# Reading mutations in a nanobody against Gar1

The target is Gar1, a component of the H/ACA RNA-protein complex, from Methanobrevibacter: MSMNYLGTVLHISNSGKLIARSNTTPPSGAFIYNNDKNKVGKIANVFGPTKKPFIAINLFKSVDKNSFLSADDLYVSLNSQKRKRRGQHGKKKKKKN

The starting binder is a nanobody (VHH): QVQLVESGGGLVQPGGSLRLSCVASGFIVSDHNMNWFRQAPGKEREFVAGVAGKDDSTYYADSVKGRFTVSRDDAKNTVYLQMNSLKPEDTGVYYCKRFDKETRTYLWGQGTQVTVSS

A model of the two together, with the target as the first chain:
């Protein structure tokens, strides 16, 4: 599995999403990992400046949102999920309409 | 008793190379994610490169990919940052950072100054 550095935790939003700051725009729906290399959630939204985006992350129900500290490092898996979704949903990629 | 000590910084001309070392005491580096950060004057500390514990995966900021290489020497309990093709924009204090998953705390070194200038 190929991982890359995503950025650092800023805070938990009022809706319970993990908010991070990054120097890159990650793929939508990419899985997010903590320092233990455990999956903690998926990217929900990317917003703000293109060069330094804010990343909203939907945490899995099993993940304790209070276990995150400000400035915690987060990592992202870049390639396998995008290829899976394209393969499984690729029938619609050939839109003639 | 637990500490990280960076060394290897200095003054170098653009296009030059430096190798930074981060020597760990009081723990085994291969058990931890070890990251390099840098901070230029007047800027926020930013991620540079890192190596994952156990599986040895490496990862890099876009600004240094192809120029910098992170590595680990377990026998010396040391993490290295090989910096090639240095640019003035690489100037800053370089820190290594460890996450301790048992205590859920971070450890930083004191930093080593890198200056890239003619």

Numbering runs sequentially along each chain, not by an antibody scheme. All structures and effects on binding here are computed rather than measured.

The site combines the target's strand residues N4, Y5, A71, D72, D73 and Y75 with its loop residues N35 and K37. Each mutant is made from, and compared with, the best design so far, called the baseline. Mutations always refer to the binder.

## 1. K54I and Y59M

In CDR2, K54 has no steady contact, while Y59 rests against target N4 and Y75. Do these mutations leave predicted binding unchanged?

Prediction: No, binding goes up, and both join the baseline. I54 packs against target K37, and M59 against Y5 and Y75. Binder F37 also reaches target Y5, while binder N35 loses its hydrogen bond to D73. Better nonpolar packing may explain the gain, but neither mutation can be credited alone.

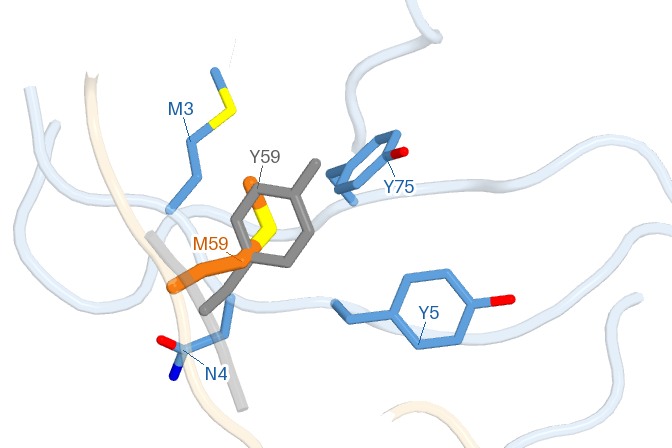
Y59M beside target M3, N4, Y5 and Y75, with the old side chain gray, the new one orange and target residues blue. The close-ups each come from a single predicted structure, whose polar contacts are dashed; the discussion ignores those that don't recur across predictions.

## 2. K101R

K101 in CDR3 only grazes target D36. Does arginine make the modelled binder less effective?

Prediction: No, more effective, so the mutation is kept. R101 forms a salt bridge with D36, probably because its longer side chain and broad guanidinium group reach the carboxylate more easily.

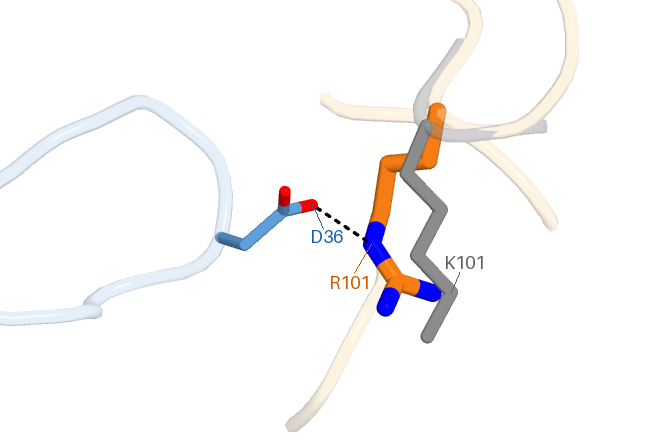
K101R beside target D36.

## 3. N35E and S57D

Binder N35 in CDR1 now only brushes target D73 and Y75, while S57 in CDR2 hydrogen-bonds to target K37. What is the expected effect on binding?

Prediction: Decline, and a large one. The binder adopts a different pose, with E35 hydrogen-bonded to the backbone of target G48, and D57 to S13 and S15. The added negative charges may disfavor the original, partly acidic site, though their effects cannot be separated.

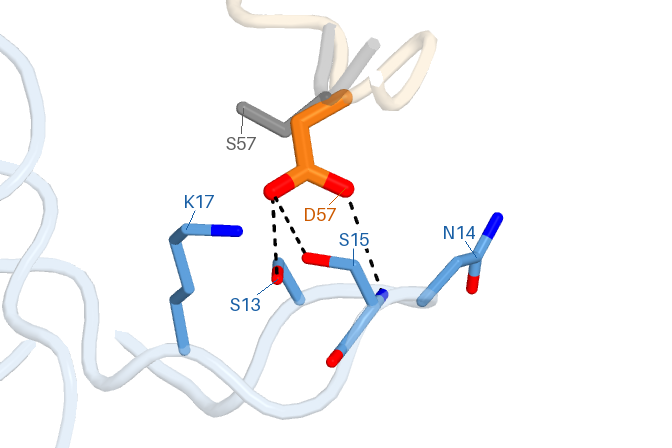
S57D near target S13, N14, S15 and K17, with the old binder laid onto the new pose.

## 4. H32Y

H32 in CDR1 makes no lasting contact with the target. Does tyrosine cost any predicted binding?

Prediction: Yes, a great deal, and no reliable pose emerges. The contacts do not explain why.

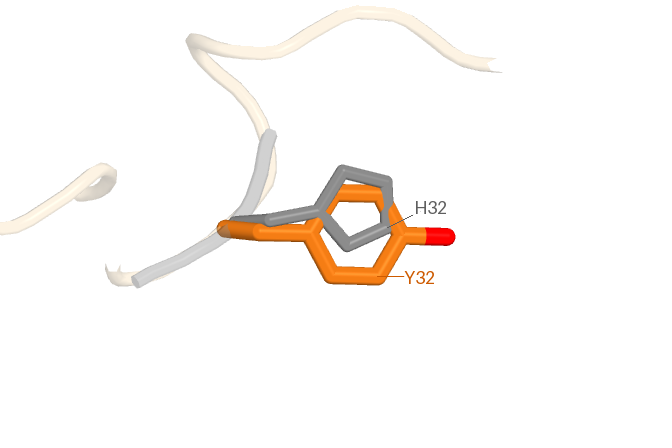
H32Y laid onto the earlier design's pose, with no target residue close enough to draw.

## 5. T103L

T103 in CDR3 has no regular partner on the target. Does leucine leave predicted binding unchanged?

Prediction: No, binding falls sharply, and the binder cannot be placed with confidence. No lost contact accounts for this, though threonine might help shape the loop.

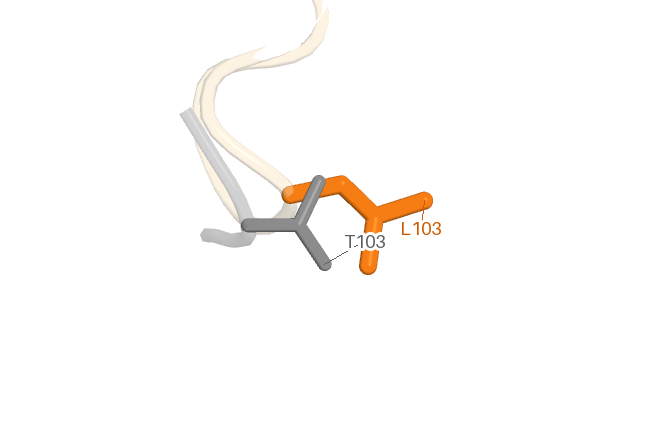
T103L, with no target residue near enough to show.

## 6. F99L

F99 in CDR3 lies against target N35. Does leucine make the modelled binder less effective?

Prediction: Yes, far less effective, with an uncertain pose. Leucine is still hydrophobic, but it lacks the flat ring that may suit packing against an asparagine.

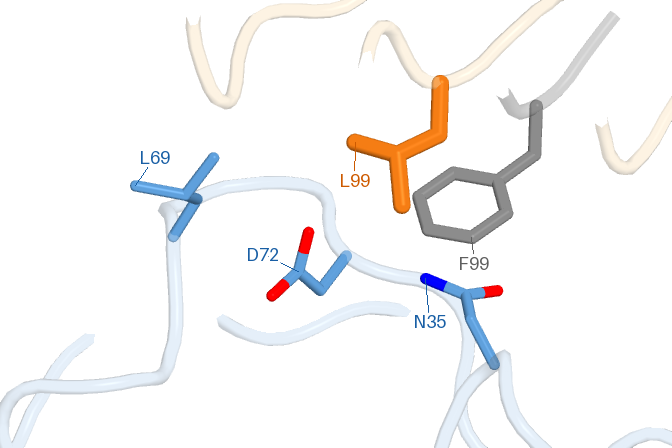
F99L with target N35, L69 and D72.

## 7. F99N

The same ring, resting on target N35, gives way to a small polar amide. What verdict describes the expected effect on binding?

Prediction: Decline, a steep one, again without a dependable pose. Neither an aliphatic nor a polar side chain has replaced phenylalanine, which suggests that its size and shape matter.

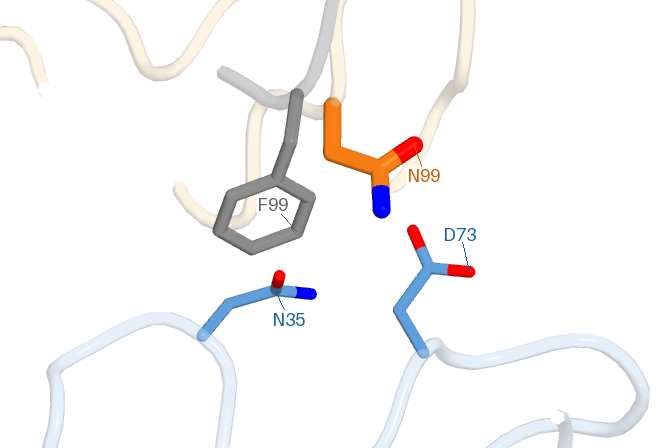
F99N laid onto the earlier design's pose, near target N35 and D73.

## 8. A52F

A52 in CDR2 makes only slight contact with target K37. Does phenylalanine cost any predicted binding?

Prediction: No, it gains a great deal and enters the baseline. F52 packs against target M3, K37 and Y75, although binder M59 loses touch with Y5. The ring probably fills space that alanine leaves empty, covering methionine, tyrosine and the hydrocarbon stem of lysine at once.

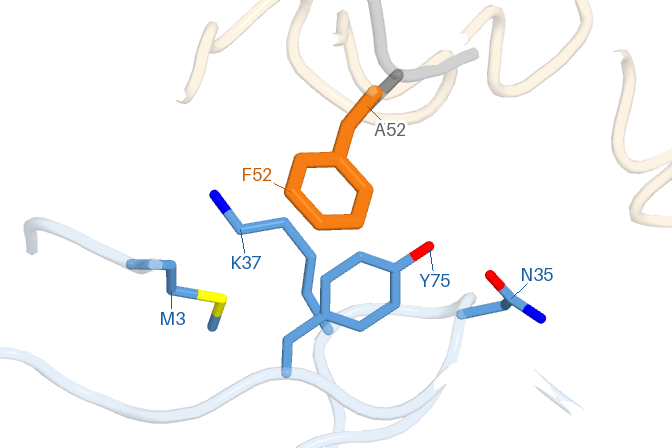
A52F among target M3, N35, K37 and Y75.

## 9. D55Y

D55 in CDR2 packs against target K37 and forms a salt bridge with it. Does tyrosine leave predicted binding unchanged?

Prediction: No, binding drops a long way. Y55 still touches K37 and hydrogen-bonds to the backbone of target D36, while binder F52 and M59 pick up target N35 and N4, respectively. These additions apparently cannot offset losing both the salt bridge and binder I54's packing on K37.

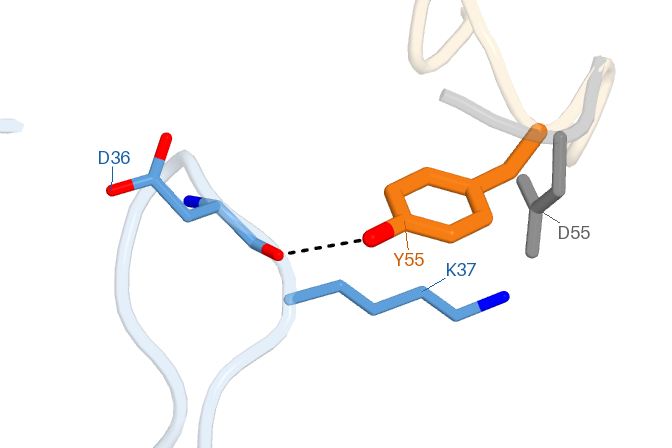
D55Y beside target D36 and K37.

## 10. Y106L

Y106 in CDR3 hydrogen-bonds to target N35, D72 and the backbone of D73, and also packs against D72. Does leucine make the modelled binder less effective?

Prediction: Yes, much less. L106 holds no steady contact and the pose shifts. A few contacts form elsewhere, but binder F99 leaves target N35, and binder R101 and R104 lose their salt bridges to D36. Tyrosine's hydrogen bonds, which leucine's side chain cannot make, seem to position the whole loop.

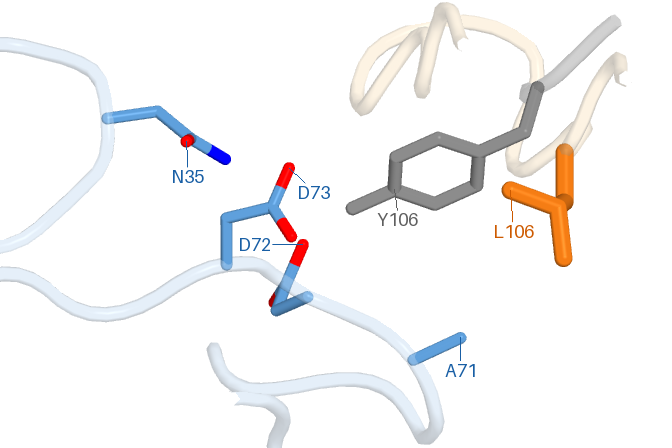
Y106L with target N35, A71, D72 and D73.

## 11. R104K and Y106I

In CDR3, R104 forms a salt bridge with target D36, and Y106 bonds to N35, D72 and D73. How is binding expected to respond?

Prediction: Decline, by a wide margin. The pose shifts, leaving K104 against target L69 and I106 against A71. Nonpolar contacts appear to be a poor exchange for the polar ones, though each mutation's share is unknown.

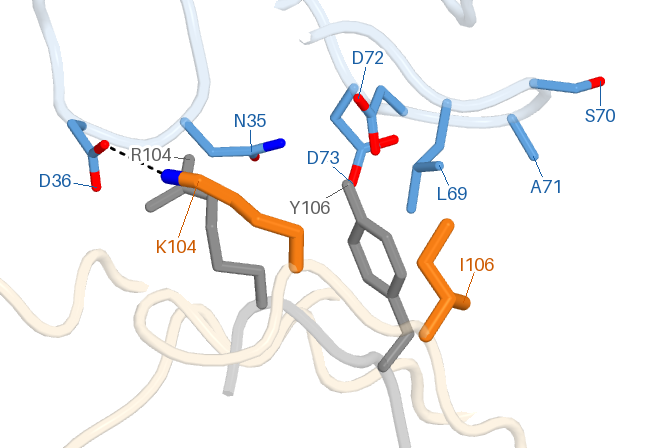
Y106I and R104K with target N35, D36, L69, S70, A71, D72 and D73.

## 12. F52K and Y106W

F52 covers target M3, K37 and Y75, while Y106 ties CDR3 to N35, D72 and D73. Does this pair cost any predicted binding?

Prediction: Yes, the loss is large, and no trustworthy pose remains. Lysine would put a positive charge near target K37, and tryptophan is bulkier than tyrosine and lacks its hydroxyl. Either could be responsible.

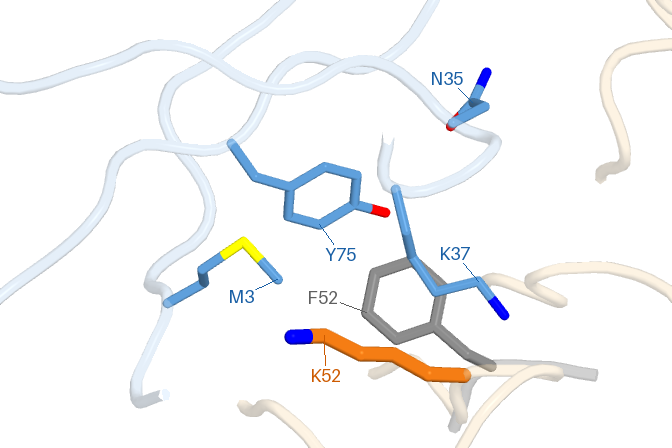
F52K among target M3, N35, K37 and Y75.

## 13. D55S

D55, the salt-bridge partner of target K37, becomes small and neutral. Does this leave predicted binding unchanged?

Prediction: No, binding goes far down. S55 hardly reaches K37, and binder I54 again loses its packing there. Together with D55Y, this suggests that the negative charge holds CDR2 against the lysine.

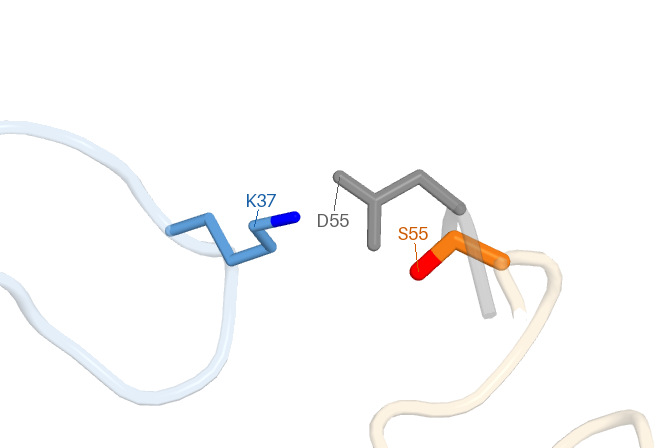
D55S beside target K37.

## 14. I54Y and Y106D

I54 leans on target K37, and Y106 bonds to N35, D72 and D73. Do these mutations make the modelled binder less effective?

Prediction: Yes, far less, and its placement is uncertain. Aspartate at 106 could be repelled by target D72 and D73, but the part played by Y54 is unresolved.

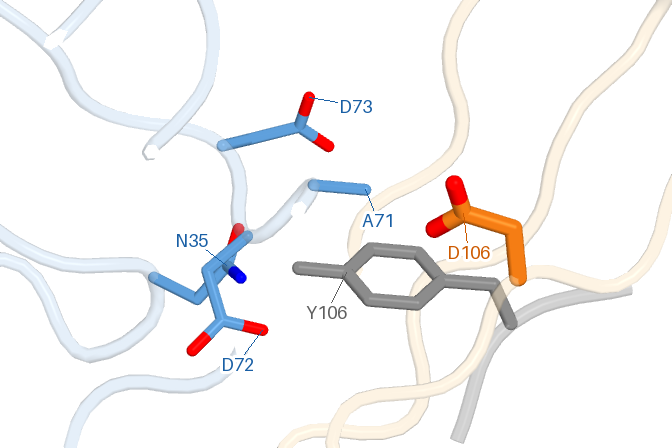
Y106D laid onto the earlier design's pose, near target N35, A71, D72 and D73.

## 15. S57R

S57 in CDR2 hydrogen-bonds to target K37. What verdict sums up arginine's expected effect on binding?

Prediction: Decline. R57 brings its positive charge close to K37, so repulsion probably replaces the hydrogen bond. A new contact between binder M59 and target N4 does not compensate.

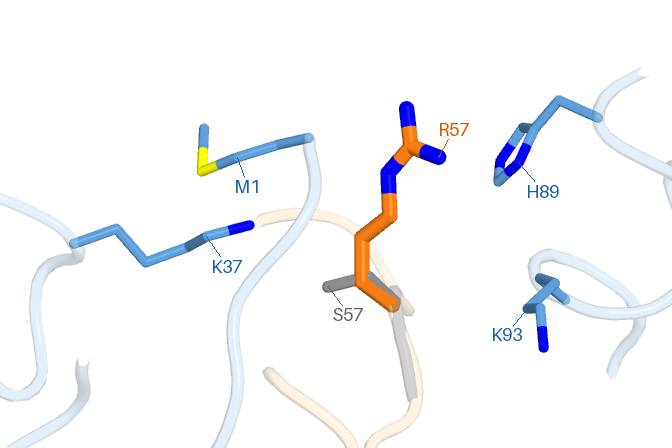
S57R with target M1, K37, H89 and K93, the old binder laid onto the new pose.

## 16. Y106Q

Y106, bonded to target N35, D72 and D73, becomes a flexible amide. Does this cost any predicted binding?

Prediction: Yes, heavily. Q106 hydrogen-bonds only to the backbone of target A71, and binder R104 trades its D36 salt bridge for packing on L69. Polarity alone seems insufficient without tyrosine's reach and rigid ring.

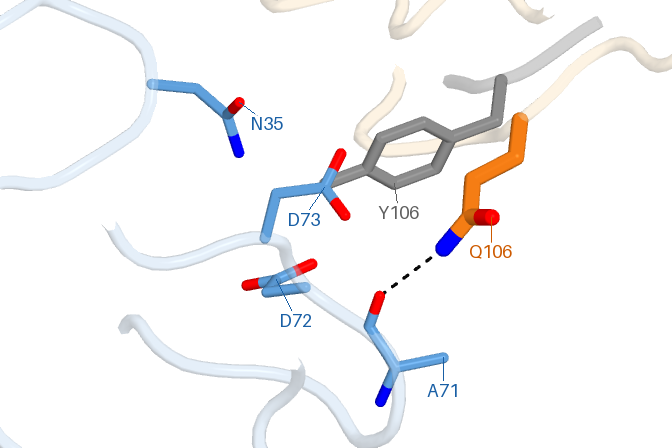
Y106Q with target N35, A71, D72 and D73.

## What this target wants

The best design is mutant 8, which carries A52F, K54I, Y59M and K101R: QVQLVESGGGLVQPGGSLRLSCVASGFIVSDHNMNWFRQAPGKEREFVAGVFGIDDSTMYADSVKGRFTVSRDDAKNTVYLQMNSLKPEDTGVYYCKRFDRETRTYLWGQGTQVTVSS

It is predicted to bind far better than the start, with a confidently modelled interface.

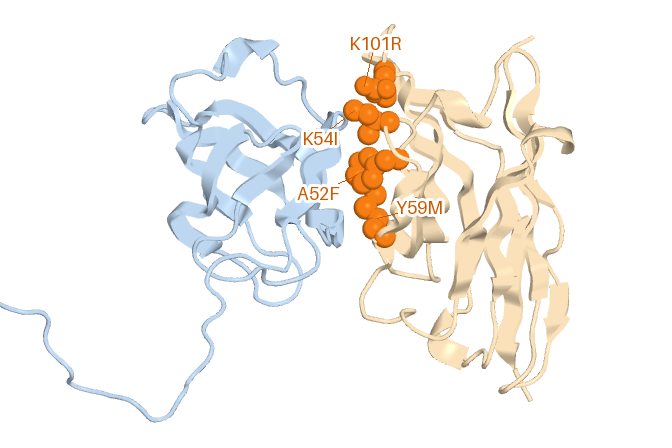
The final complex, target pale blue and binder pale orange, with side chains that differ from the start as orange spheres.

In CDR2, the predictions favor surrounding target K37 with an aromatic ring at 52, a negative charge at 55 and a small hydrogen-bonding side chain at 57. I54 and M59, supported only as a pair, add nonpolar packing on K37 and Y75.

In CDR3, they favor phenylalanine at 99 against target N35, arginines at 101 and 104 toward D36, and tyrosine at 106 for the bonds to N35, D72 and D73.

Other binder contacts go untested: N33 with target N35, K97 with D73, framework F37 and F47 with Y5, and E44 with K52.

The predictions argue against placing a positive charge beside target K37, neutralizing binder D55, or replacing binder F99 or Y106. They also caution against treating residues without contacts as free to change, since H32Y and T103L each bring a large predicted loss.